# Reshaping a nanobody against a Roseateles protein

The target is a PEP-CTERM sorting domain-containing protein from unclassified Roseateles: MFASKTIARFAVPALLGSLALAGTASAASMTEGFDSMTPAGWTVKNNSVPLGSTSWFQGTTSVFTSQAGAANSYAGVNYNSTAGAGDISNWLITPTMSFNNGDVVSFYTRTASGSIWPDALELRFSATGGTNVGSTATSVGSFTNLLVSINPALDAGGYPEDWTMYTATISGLSGTTNGALAFRYVVADGGPSGNNSNYIGIDTFSITAAVPEPGTYALMGLGLLGLGLRARSNSRKTK

The starting binder is a nanobody: QVQLQESGGGLVQAGGSLRLSCAASGNDFLIPRVGWYRQAPGKEREFVAAISWNGRTKYADSVKGRFTISRDNAKNTVYLQMNSLKPEDTAVYYCASGLGDYWGQGTQVTVSS

The site consists mostly of target loops, with hydrophobic surface at V63, Y79, I116 and W117, a largely polar stretch from D189 to N198, and Y199 on a strand. The nanobody meets it with its three binding loops (CDR1 to CDR3) and framework residue F47. Numbering is sequential, rather than by an antibody scheme.

All structures and binding outcomes here are computed, not measured. Each design changes the reference, the best binder so far.

## 1. A50V/W53Y/D101H

Does A50V/W53Y/D101H weaken or strengthen predicted binding? It weakens it greatly.

In the reference, binder A50 rests against target W117, W53 hydrogen-bonds to target S193, and D101 meets target S62. The variant cannot be placed reliably. Branched valine may crowd target W117, but that change is not tested alone.

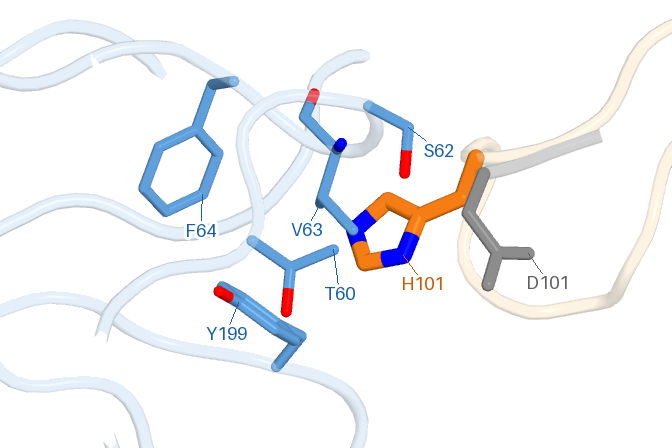
D101H is overlaid on the earlier pose near target S62, V63 and Y199, with the old side chain gray, the new one orange and target residues blue. Each close-up shows one of several predicted models, with close polar atoms joined by dashes; the text follows the consensus of the predictions, so the two can differ.

## 2. R33N/N54F/L99A

Which should bind more strongly, R33N/N54F/L99A or the reference? The prediction favors the reference.

Binder R33 lies against target Y79, W117 and P192 and hydrogen-bonds to the backbone of the G191–S197 loop. The variant sits differently, with the shorter N33 bonding to target S113 and N198. Binder position 54 trades target S193 for a patch including Y79 and Y199, which L99 used to cover, while A99 only grazes target G114. The new contacts apparently fail to repay the losses.

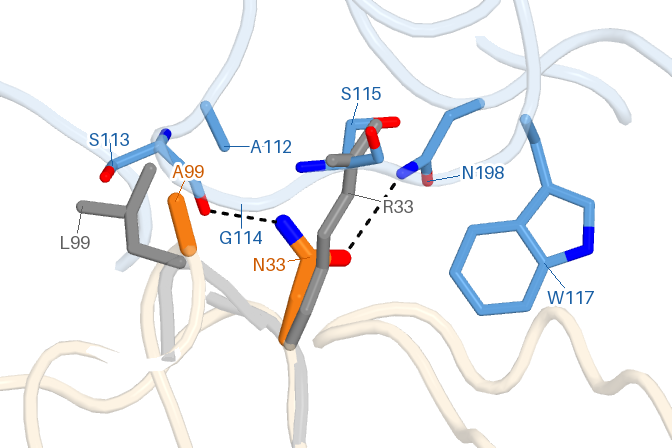
R33N and L99A appear near target S113, G114 and N198, with the old binder overlaid on the new pose.

## 3. R33S/L99F

Does R33S/L99F leave predicted binding better or worse? Far worse.

No dependable pose emerges. F99 keeps the hydrophobic character that L99 offers target Y79 and Y199, but serine is probably too short to replace R33's bonds to the target backbone.

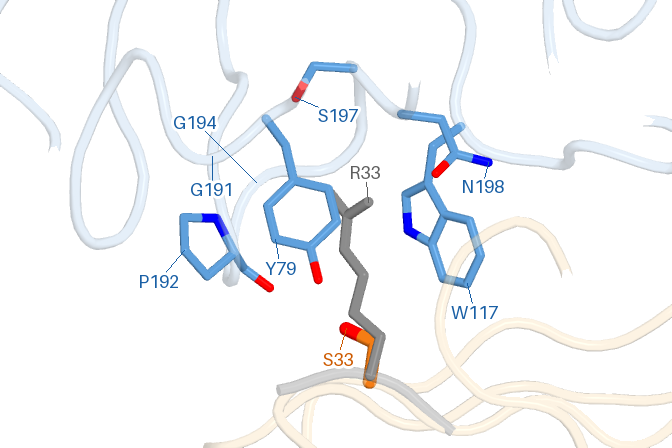
R33S is overlaid on the earlier pose among target Y79, W117 and P192.

## 4. R33L/R56L/G98E

After R33L/R56L/G98E, is the binder expected to attach better? No, much less well.

Leucine side chains can supply neither R33's hydrogen bonds nor R56's salt bridge with target D189. G98E adds bulk and charge where the binder backbone bonds to target N198. The variant's placement is uncertain, and any of these could contribute.

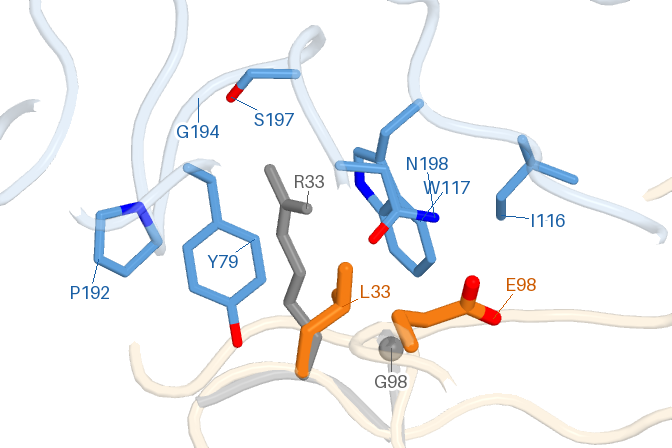
R33L and G98E are overlaid on the earlier pose near target Y79, W117 and N198.

## 5. G98R/D101E

Does G98R/D101E improve binding, or is it a liability? It is predicted to be a large liability.

The reference's G98 and D101 meet target N198 and S62 respectively, while the variant has no trustworthy pose. D101E only lengthens an acid, so a bulky arginine in place of glycine seems the likelier problem.

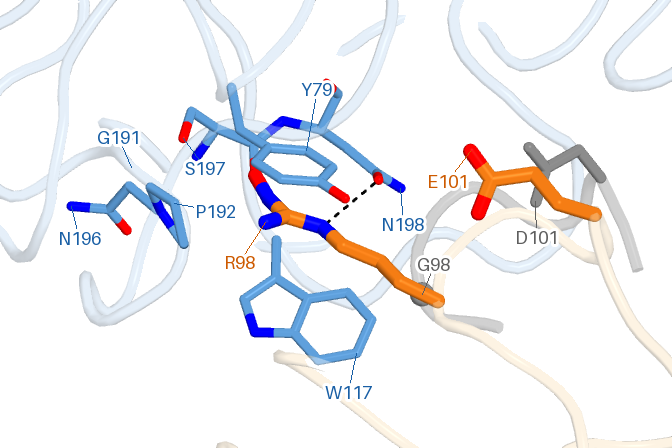
G98R and D101E are shown with target Y79, W117 and N198.

## 6. R33K/S52N/L99T/D101N

Does R33K/S52N/L99T/D101N weaken or strengthen modelled binding? It strengthens it, and this design becomes the reference.

K33, still long and positive, retains target Y79, W117 and P192 and the bonds to the G191 and G194 backbone. Where S52 only brushes the target, N52 hydrogen-bonds to its backbone at S193 and G194. Position 99 moves from target Y79 and Y199 to V63, and N101 adds a hydrogen bond to target S62.

Elsewhere, binder P32 and W53 gain contacts with target P192, though binder N54 loses its bond to target S193. A better polar fit may explain the gain, but no single change can claim it.

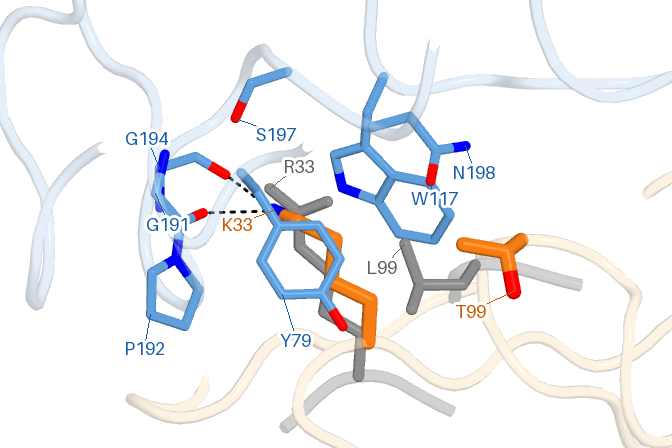
R33K and L99T are shown with target Y79, W117, P192 and G194.

## 7. A50P/N52D/R56Y/G98D

How does A50P/N52D/R56Y/G98D rank against the reference? The reference is predicted to bind far more strongly.

The variant finds no convincing placement. R56Y removes the charge that pairs with target D189, and N52D removes an amide that can donate hydrogen bonds to the target backbone. Proline may also distort the binder beside target W117, and aspartate may crowd target N198.

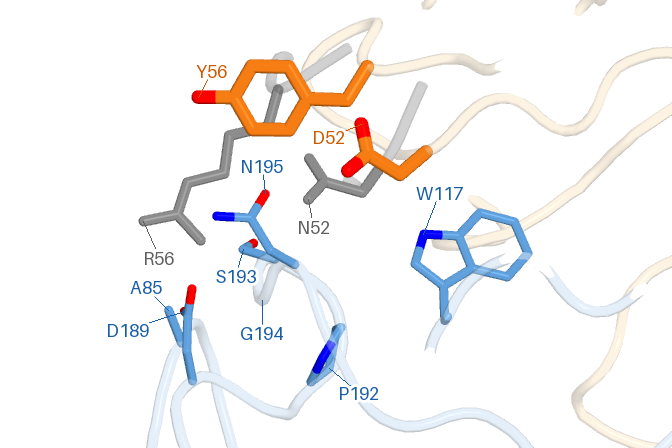
N52D and R56Y are shown with target D189, S193, G194 and N195.

## 8. L30D/P32A/N101E

Is computed binding better or worse with L30D/P32A/N101E? Better, so these changes carry forward.

Neither L30 nor D30 holds a lasting contact. A32 keeps proline's contacts with target Y79 and P192, and E101 keeps asparagine's with target S62 and V63. The gains lie nearby: binder F29's backbone bonds to target Y79, and K33 reaches the backbone of target N196 and S197. Removing proline may let CDR1 settle more comfortably.

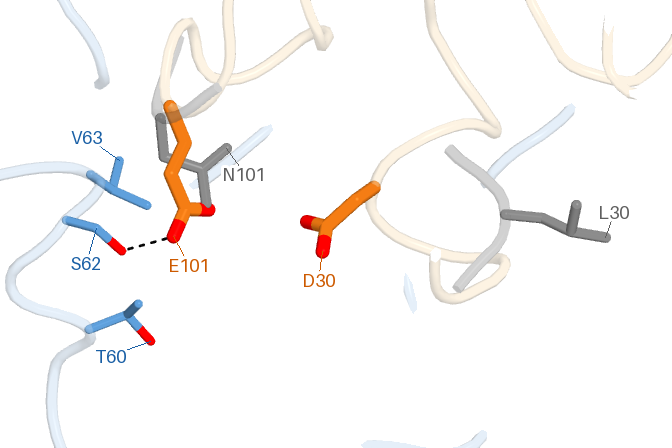
N101E and L30D are shown with target T60, S62 and V63.

## 9. F29W/A32D

Does the modelled binder attach better after F29W/A32D? No, about as before, and the reference stays.

D32 adds a hydrogen bond to target Y79, but W29 only skims target N78, Y79 and N80, where F29 sits closely. Binder K33 also loses target P192, N196 and S197. Gains and losses seem to cancel.

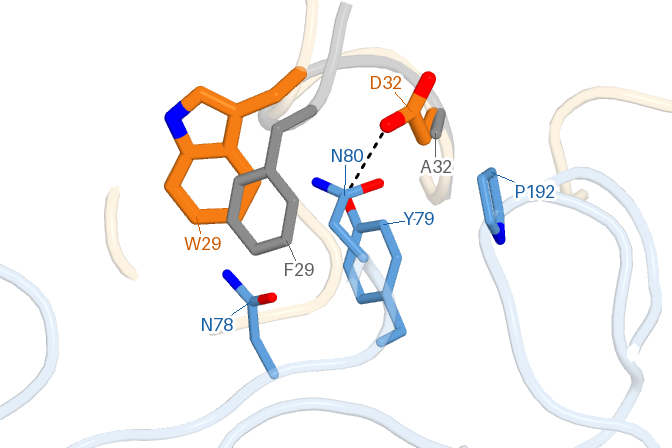
A32D and F29W are shown with target N78, Y79, N80 and P192.

## 10. F29W/I51F/G98S

Is F29W/I51F/G98S an improvement or a liability? A large liability, by prediction.

The binder shifts pose. W29 loses F29's hold on target N78 to N80, and position 98 gives up its backbone bond to target N198, merely brushing G114. Binder position 51 hardly meets target W117 either way. Since design 9 tolerates F29W, the other changes or their combination are more suspect.

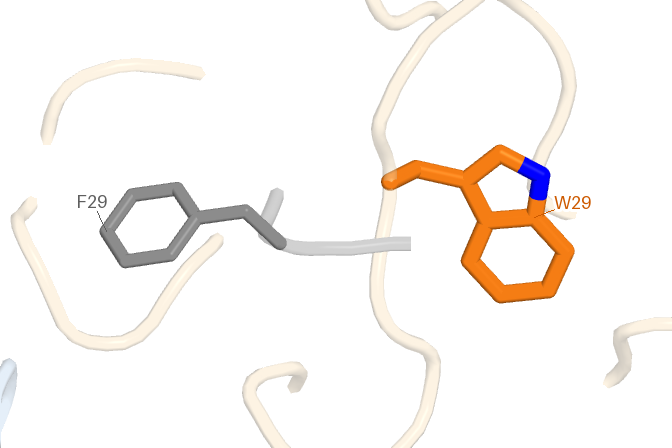
F29W is shown with the old binder overlaid on the new pose and no target residue near enough to draw.

## 11. K33L/E101S

Does K33L/E101S strengthen or weaken predicted binding? It weakens it sharply.

Of K33's partners, L33 keeps only target W117, and it has no amine to bond with the loop backbone. S101 loses E101's contacts with target S62 and V63. Both positions appear to need reach as well as polarity.

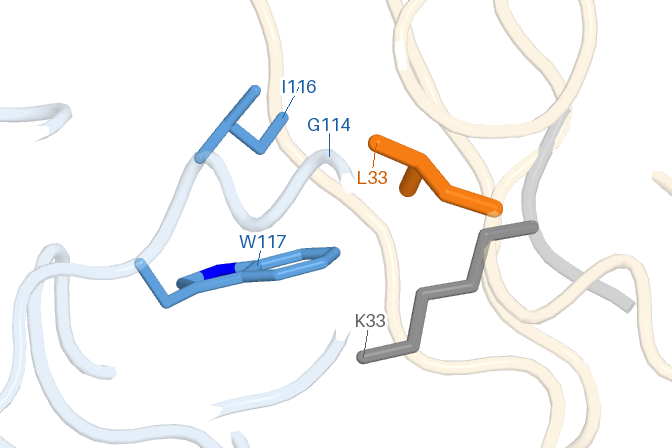
K33L appears near target G114, I116 and W117, with the old binder overlaid on the new pose.

## 12. F29M/K33R/E101R

Which is expected to bind more strongly, F29M/K33R/E101R or the reference? The reference, by a wide margin.

The changed residues keep their hydrogen bonds but fit less closely: M29 loses the snug contact with target N78 to N80, R33 with target P192, and R101 with target V63. Binder A32 also leaves target Y79, and W53 leaves target P192. Arginine at 33 makes extensive contacts in the starting design, so the looser fit may reflect the combination.

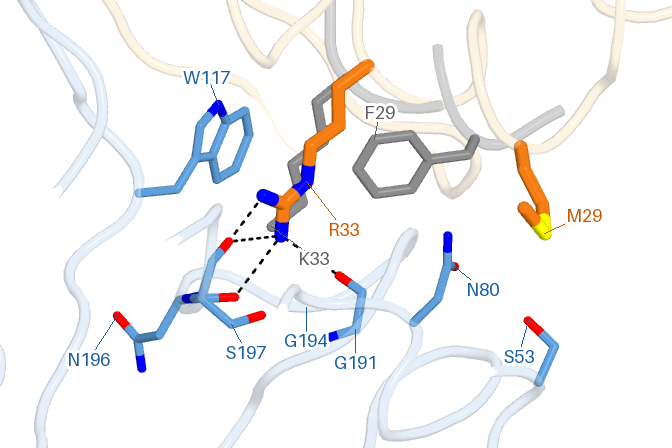
K33R and F29M are shown with target N80, W117, G191 and S197.

## 13. F29L/G98A

Does F29L/G98A leave binding better or worse? It is predicted to be better, making this the reference.

L29 gives up close contact with target N78 and Y79 but stays against N80, and its backbone now bonds to both target Y79 and N80. A98 preserves the backbone bond to target N198, so a methyl group evidently fits. The added hydrogen bond may help, though neither change is tested alone.

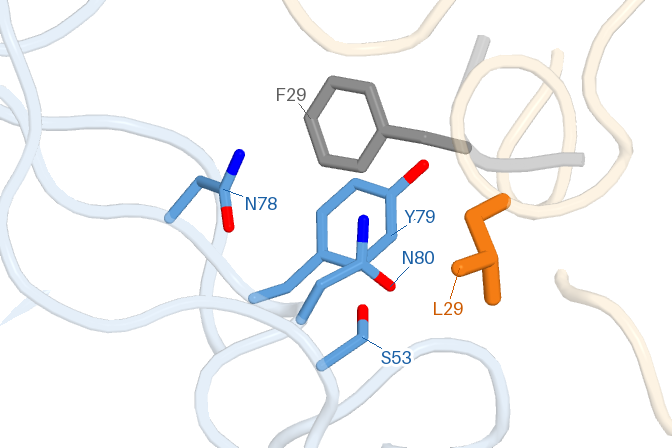
F29L is shown with target S53, N78, Y79 and N80.

## 14. A32F/K33G

After A32F/K33G, is the binder predicted to attach better? No, far less well.

The variant has no reliable pose. Glycine removes the whole side chain that K33 extends into the target loop, while phenylalanine may overfill A32's place against target Y79 and P192.

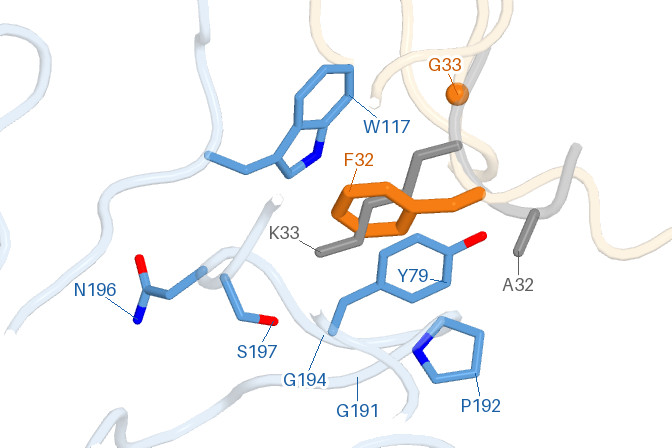
K33G and A32F are shown with target Y79, W117 and P192.

## 15. K33N/N54S/E101S

Does K33N/N54S/E101S help binding or harm it? The computed effect is very harmful.

Every change shortens a contacting side chain: K33 at the target loop backbone, N54 at target S193, and E101 at target S62 and V63. Lost reach is a plausible cause, though the pose is too uncertain to confirm it.

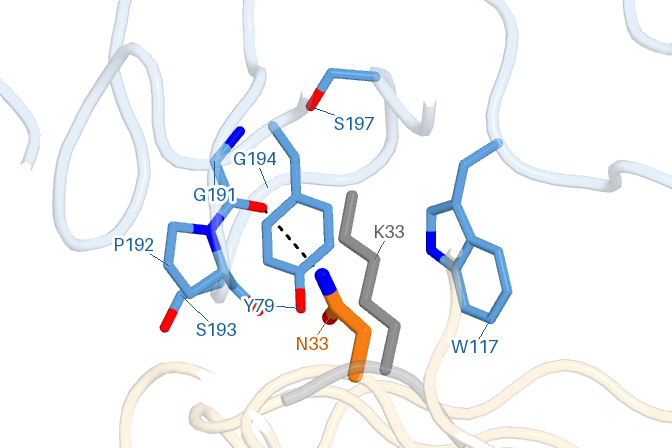
K33N is shown with target Y79, W117, G191 and G194.

## What the target wants

Design 13 is the best overall, with a confidently modelled interface and far better predicted binding than the start. It carries F29L/L30D/P32A/R33K/S52N/G98A/L99T/D101E.

Its sequence is: QVQLQESGGGLVQAGGSLRLSCAASGNDLDIAKVGWYRQAPGKEREFVAAINWNGRTKYADSVKGRFTISRDNAKNTVYLQMNSLKPEDTAVYYCASATGEYWGQGTQVTVSS

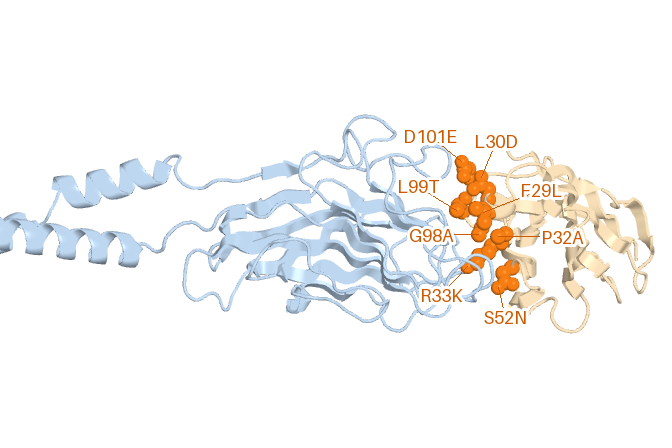
The final complex shows the target in pale blue, the binder in pale orange, and side chains that differ from the start as orange spheres.

The predictions favor a long, positive side chain at binder position 33, here lysine, which lies against target Y79, W117 and P192 and bonds to the loop backbone. In CDR2, they favor N52's amide beside target S193 and G194, and R56's charge opposite target D189. Binder W53 meets target P192, while binder F47, A50 and K58 cover target I116 and W117.

Around that core, the favored binder has leucine at 29 against target N80, small residues at 32 and 98, threonine at 99 against target V63 and Y199, and a polar side chain at 101 that reaches target S62 and V63.

Because the changes come in groups, these preferences are inferences. The predictions argue against short or purely hydrophobic residues at 33, losing the charge at 56, serine at 101, and anything larger than alanine at 98.